The site on this target crowds unlike chemistries together. On neighboring strands and loops, basic residues (K28, R58) sit among acidic ones (D27, E89), with apolar side chains (V21, L29, W69) and hydroxyl-bearing threonines between them. A binder has to pair with charges of both signs, avoid setting like against like, and still cover the apolar patches.

The target was a haemolysin-type calcium binding-related domain-containing protein from Photorhabdus, possibly one domain of it. The binder was a nanobody, numbered sequentially along the chain shown. All structures were modelled, and the direction of every binding change was a computed prediction that no experiment has confirmed. A mutant became the parent sequence only when predicted to bind better; otherwise its replacements were dropped.

Target sequence: MAKLSVINNIINETEDSIHIVQGEENDKLHTLKRNSELKVSVRIPWIGNQDEGHKAIRITISSYDNTIWLFQDYHRPANQDQIKYYEGEEFNYQNAINVPGRSKGGGDKTLYFKEEKGKTVFRFL

Starting binder, the first parent sequence: QVQLVESGGGLVQAGGSLRLSCAASGFTISSYDAYWYRQAPGKEREWVAAIVLKTGNTEYADSVKGRFTISRDNAKNTVYLQMNSLKPEDTAVYYCYVWYGKRYWGQGTQVTVSA

Structure prediction before any mutation:
């Protein structure tokens, strides 16, 4: 059984605006202005195939051209529940990669945005 | 192709109201998220309001909360920004954009609020 993962804090240490839409929660919207922090309770949806992309958390970073699709993959690796993302116009389950940082499934997560070499990057603390 | 055209800007006295429109063509907006941003002279572009076009869920920057209302008419493929109780500080070029996996911006519409 995949573990429950919840983003309970989001830290934005960048000049970008960050918008987060919870696809599985009737598209509930959170927005962080530049250089801000937000306490939240965002469950990371379990997704196991391409057909479930509507459940993904959609993250828009104002300096990015593409959407970040965030989810917990309960099929890869088997029995380890890894939190992954894909950056692109459409959700892509097969090409999603691990979120940098503490991305193993389970527990409370802090999602952290920072600037590195002129680009906004993100990770779990 | 995909186009966004803002309209409804103009000159208004402080305390007045304006309604901005962002008309979309080349796609159906109801599956996307939309935003209003603004840029005052000499300042960086800042976020104003957001709407999830499928559901109508909204959020606002603190500086405009209670005065501005973002809305949609999915049948007209259009997003609106109703701006009430306008202040000189609201003077800016207002931009809409729509997020369909990729960002699309409109050309902007000027709002000038005189004291």
């Amino acid at each position: 059984m995949a573990k429950l993962s919840v983003i309970n804090n989001i830290i934005n240490e960048t000049e970008d605006s960050i918008h987060i839409v919870q696809g599985e929660e009737n598209d509930k919207l959170h927005t962080l202005k530049r250089n801000s922090e937000l306490k939240v309770s965002v469950r990371i949806p379990w997704i196991g195939n391409q057909d479930e992309g509507h459940k993904a958390i959609r993250i828009t970073i104002s300096s990015y051209d593409n959407t970040i699709w965030l989810f917990q993959d309960y099929h890869r690796p088997a029995n380890q529940d890894q939190i992954k993302y894909y950056e692109g116009e459409e959700f892509n389950y097969q090409n999603a990669i691990n979120v940098p940082g503490r991305s193993k499934g389970g527990g409370d997560k802090t999602l952290y945005f920072k600037e590195e070499k002129g680009k906004t990057v993100f990770r779990f603390l | 192709q995909v186009q966004l055209v803002e309209s409804g800007g103009g000159l208004v006295q402080a305390g007045g109201s304006l309604r901005l429109s962002c008309a979309a063509s080349g796609f159906t907006i109801s599956s996307y998220d939309a935003y209003w941003y603004r840029q005052a002279p000499g300042k960086e572009r800042e976020w104003v309001a957001a709407i999830v076009l499928k559901t109508g869920n909204t959020e606002y920057a603190d500086s405009v909360k209670g005065r501005f209302t973002i809305s949609r008419d999915n049948a007209k493929n259009t997003v609106y920004l109703q701006m009430n109780s306008l202040k000189p500080e609201d003077t800016a070029v207002y931009y809409c954009y729509v997020w369909y996996g990729k960002r699309y911006w409109g050309q902007g519409t000027q709002v000038t609020v005189s004291a």

The first mutant combined D33E, in the first binding loop (CDR1), with R103E, in the third (CDR3). The model of the parent was too uncertain to say what either residue touched. Once both were in the sequence, affinity was predicted to be lower. The mutant's contacts were equally unclear. D33E kept the negative charge while R103E reversed a positive one, so the charge reversal may have been the costlier change, though the pair cannot be separated.

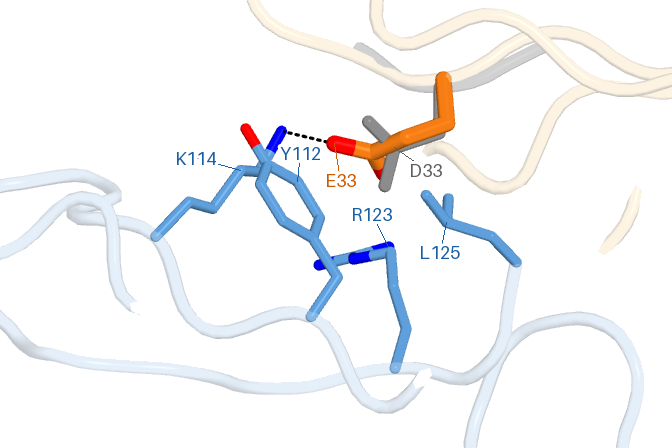
Close-up of D33E near target residues Y112, K114, R123 and L125, with the old side chain in gray, the new one in orange and the target in blue. Only one of the repeated predictions is pictured each time, with dashes for its possible hydrogen bonds; the text goes by what most predictions agree on, which may be fewer bonds.

The next mutant carried D33Y in CDR1 and G101Y in CDR3, two tyrosines replacing an acid and a glycine whose partners were unknown. Placed in the parent sequence, the pair was predicted to leave binding where it was. No reliable contacts emerged to show whether the two effects were both small or cancelled out.

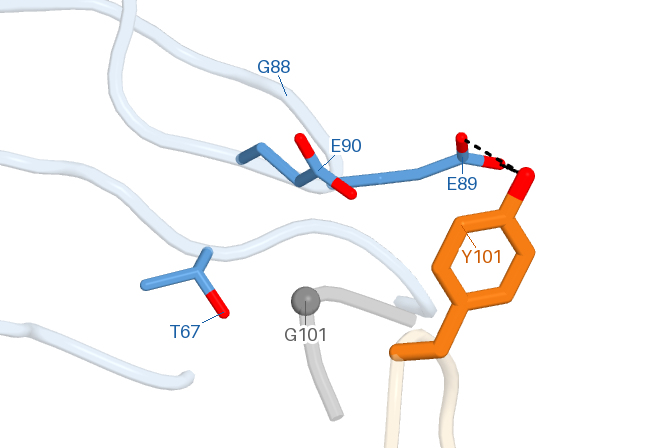
Close-up of G101Y with target residues T67, G88, E89 and E90.

T58L, in the second binding loop (CDR2), was then joined with G101N in CDR3. Neither original residue had a dependable contact. After these replacements, the binder was expected to hold the target more loosely than the parent did. T58L gave up a hydroxyl for an apolar side chain, but the model offered no contact to explain the loss.

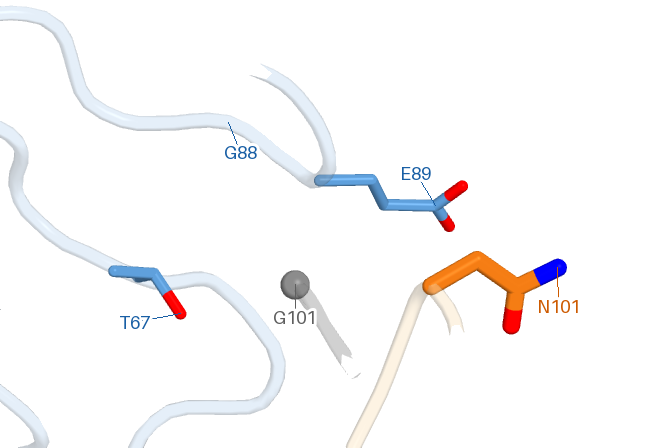
Close-up of G101N with target residues T67, G88 and E89.

Y35N in CDR1 and Y100H in CDR3 each removed a tyrosine whose role in the parent could not be read. With both in place, affinity was predicted to be lower. The new contacts were also unresolved; lost aromatic surface is a plausible cause, but only an inference.

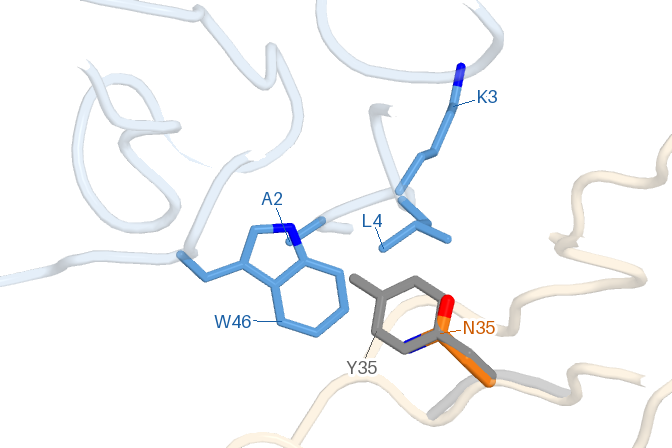
Close-up of Y35N with target residues A2, K3, L4 and W46.

A50M in CDR2 came with a second use of G101Y in CDR3, again from positions without assignable contacts. Together they were predicted to shift binding unfavorably. G101Y had been neutral beside D33Y, so A50M's extra bulk may have contributed, although the uncertain model could not show it.

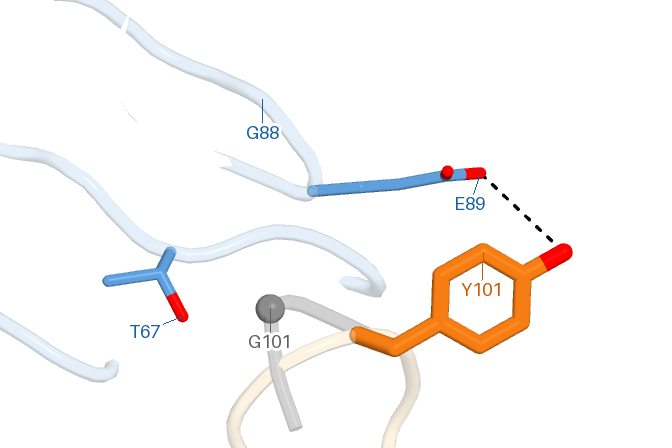
Close-up of G101Y, made alongside A50M, with target residues T67, G88 and E89.

Three replacements followed: D33P and Y35L in CDR1, and T58I in CDR2. What the parent residues touched remained unknown. The mutant was modelled as binding more loosely than the parent sequence. All three removed polar or charged groups, which may suit this mixed surface poorly, but no trustworthy contact identified a culprit.

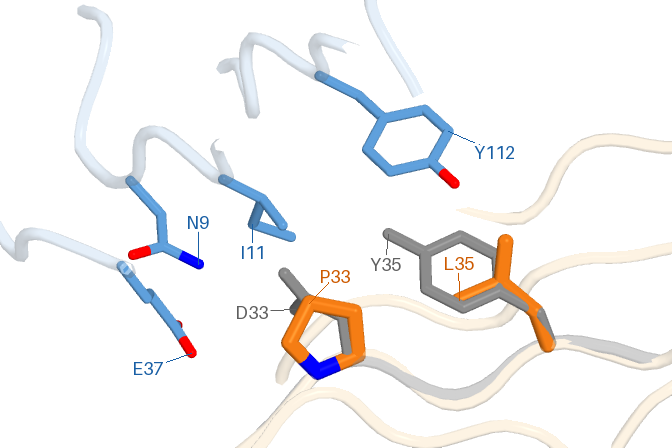
Close-up of D33P and Y35L with target residues N9, I11, E37 and Y112.

N57Q in CDR2 was tried with K102R and R103P in CDR3. None of the three positions had a clear partner in the parent. Once they were in the sequence, affinity was expected to be lower. N57Q and K102R were conservative, whereas R103P removed a charge, which makes it the likelier problem; the contacts could not confirm this.

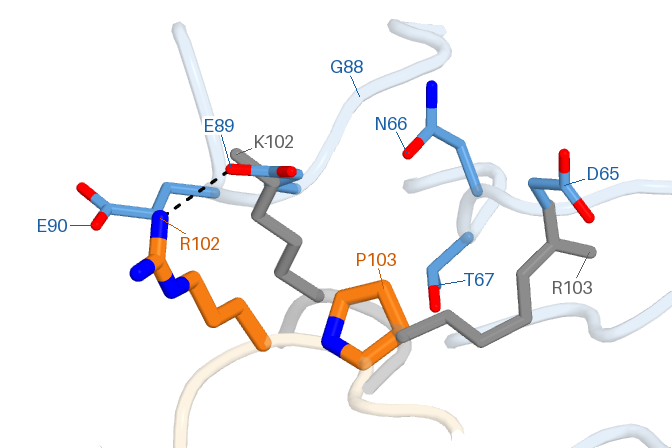
Close-up of R103P and K102R with target residues D65, N66, T67, G88, E89 and E90.

E59W in CDR2 and G101L in CDR3 placed larger apolar side chains at two more positions without settled contacts. The pair was predicted to affect binding unfavorably. Its own contacts stayed unresolved, though the loss of the acid at 59 may have mattered.

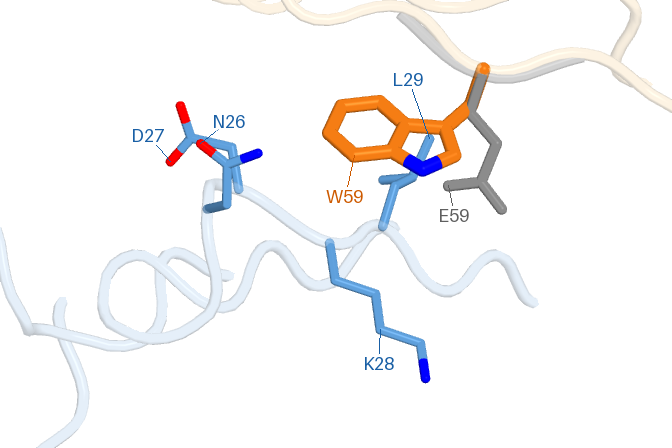
Close-up of E59W with target residues N26, D27, K28 and L29.

Another mutant joined D33E in CDR1, V52N in CDR2 and K102R in CDR3, with the parent's contacts still undefined. After these replacements, the binder was predicted to hold the target far more tightly, and all three were carried forward. The interface could now be read. E33 packed against the target's V21 and L29 and formed a salt bridge with R58, despite lying near the like-charged D27. N52 hydrogen-bonded to the backbone of D27, and R102 paired with E89. Matched charges probably helped, but the gain belongs to the trio.

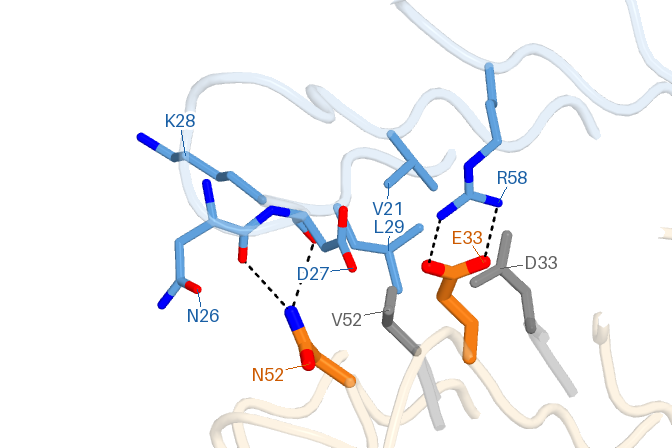
Close-up of D33E and V52N with target residues V21, N26, D27, K28, L29 and R58.

Y32N in CDR1 was combined with E59F in CDR2. In the new parent, Y32 made only slight contact with D27 and R58, while E59 packed against L29, H30 and T31 and hydrogen-bonded to T31's side chain and backbone. With both replacements, affinity was predicted to be much lower. No dependable contacts remained for either. Phenylalanine cannot replace the hydrogen bonds of E59, a likely part of the loss.

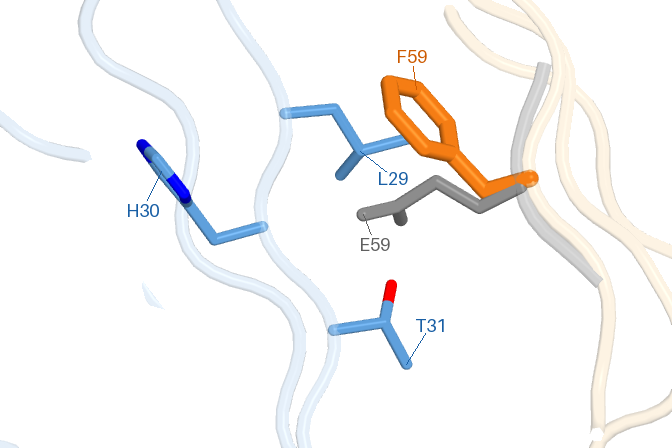
Close-up of E59F with target residues L29, H30 and T31.

Y35N in CDR1, A50T in CDR2 and G101R in CDR3 were made together. Y35 had packed against H19 and L29; A50 lay lightly against L29 and T31, and G101 against E89. The trio was predicted to shift binding strongly against the mutant. Its contacts could not be assigned. Asparagine lacks the aromatic surface of Y35, which may explain some of the drop.

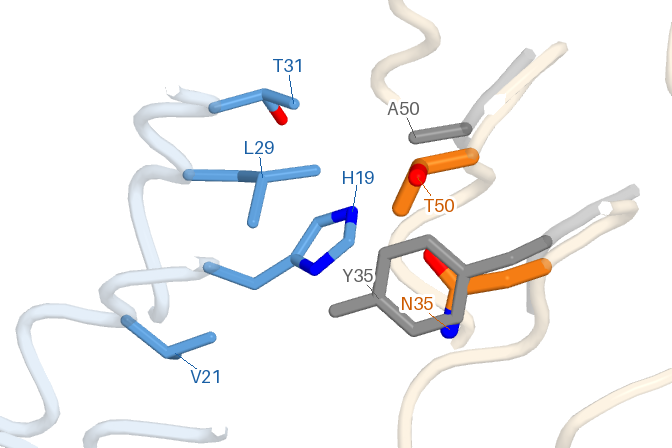
Close-up of Y35N and A50T with target residues H19, V21, L29 and T31.

Two CDR3 replacements, Y97F and G101L, came next. Y97 had hydrogen-bonded to T60, and G101 had grazed E89. The mutant was expected to bind far more loosely than the parent. Neither new residue had a reliable contact. Y97F removed the hydroxyl, and with it the hydrogen bond, though G101L may have done as much harm.

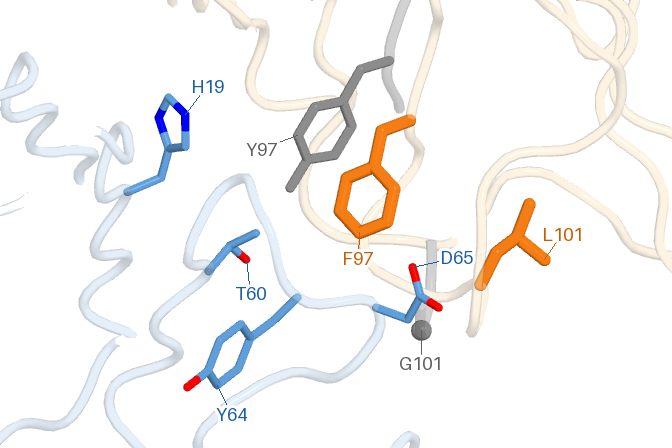
Close-up of Y97F and G101L with target residues H19, T60, Y64 and D65.

E33Q in CDR1 was paired with R103S in CDR3. E33 held the salt bridge to R58 and packed on V21 and L29; R103 packed on T60, Y64 and D65 and hydrogen-bonded to the backbone of I61, S62 and Y64. Once both changes were made, affinity was predicted to be much lower, and the contacts could no longer be placed. Neutral glutamine cannot keep a salt bridge, a probable but not isolated cause.

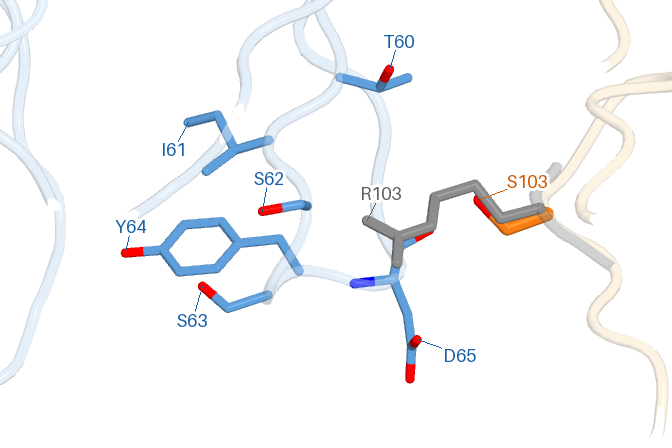
Close-up of R103S with target residues T60, I61, S62, S63, Y64 and D65.

N57Q in CDR2 returned, now with R102K in CDR3. N57 had no steady target contact, while R102 packed on E89 and formed a salt bridge with it. Placed in the parent sequence, the pair was predicted to improve binding, and both replacements were kept. Q57 packed on L29 and hydrogen-bonded to its backbone; K102 preserved the salt bridge. The longer amide at 57 may have reached what asparagine could not, but the two effects were not separated.

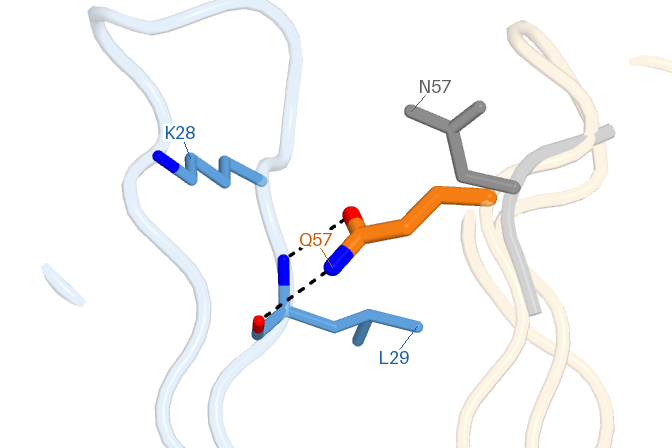
Close-up of N57Q with target residues K28 and L29.

Y32D in CDR1 was then tested with G101H in CDR3. Y32 had only light contact with D27 and R58, and G101 with E89. After these replacements, the binder was predicted to hold the target far more loosely. H101 still only skimmed E89, but D32 now sat close to the target's D27, where like charges probably repelled.

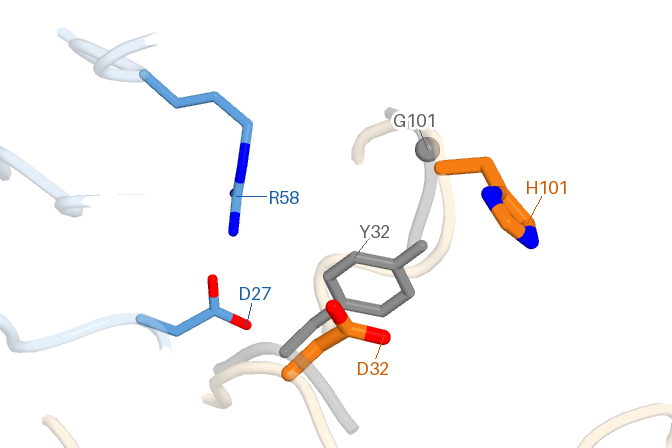
Close-up of Y32D and G101H with target residues D27 and R58.

W99S and R103N both fell in CDR3. W99 had packed on R58, T67 and W69 and hydrogen-bonded to T67; R103 had packed on Y64 and hydrogen-bonded to the backbone of I61, S62 and Y64. With both in the sequence, affinity was predicted to be higher, so both were carried forward. S99 packed on and hydrogen-bonded to T60. N103 hydrogen-bonded to Y64's backbone, paired backbone to backbone with D65, and packed on D65 and N66. Y97 gave up its hydrogen bond to T60 but packed there, and Y100 now covered R58 and W69, perhaps compensating for the lost tryptophan.

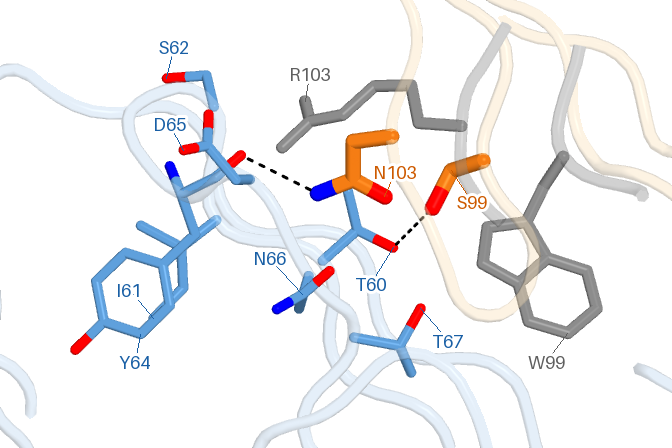
Close-up of R103N and W99S with target residues T60, I61, S62, Y64, D65, N66 and T67.

That last mutant was the best overall, with predicted binding far stronger than the starting design's. It differed from the start by D33E, V52N, N57Q, W99S and R103N.

Final binder: QVQLVESGGGLVQAGGSLRLSCAASGFTISSYEAYWYRQAPGKEREWVAAINLKTGQTEYADSVKGRFTISRDNAKNTVYLQMNSLKPEDTAVYYCYVSYGKNYWGQGTQVTVSA

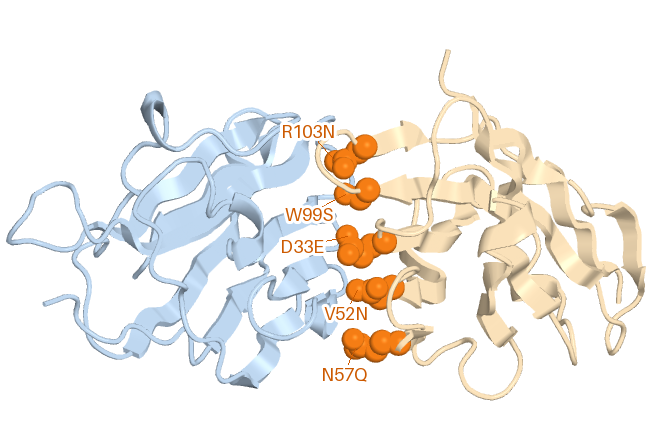
The whole final complex, with the target in pale blue, the binder in pale orange, and side chains that differ from the start shown as orange spheres.

For this target, the predictions favor a binder that answers charge with charge. Position 33 wants an acid facing R58: glutamate served there in the final model, although D33E had fared worse beside R103E. Position 102 wants a base for E89, and both lysine and arginine could fill it. K54 in CDR2 also paired with D27, while an acid at position 32 looks best avoided near that residue.

CDR2 otherwise calls for polar side chains that can hydrogen-bond: N52 to D27's backbone, Q57 to L29's, and E59 to T31. Aromatic replacements at 59 were predicted to do worse both times, always with a companion change. Tyrosine is favored at 35, against H19, and at 100, against R58 and W69. At 97 it is also the safer choice, though its hydrogen bond to T60 proved dispensable in the final model.

In CDR3, small polar residues suited 99 and 103 as a pair; glutamate, proline and serine at 103 all appeared in weaker mutants. Glycine is best left at 101, where its backbone hydrogen-bonded with T67 in the final model. No side chain tried there improved the prediction, and the nearest to neutral was tyrosine beside D33Y. Because nearly every lesson comes from combined replacements, single changes would be the clearest way to test them.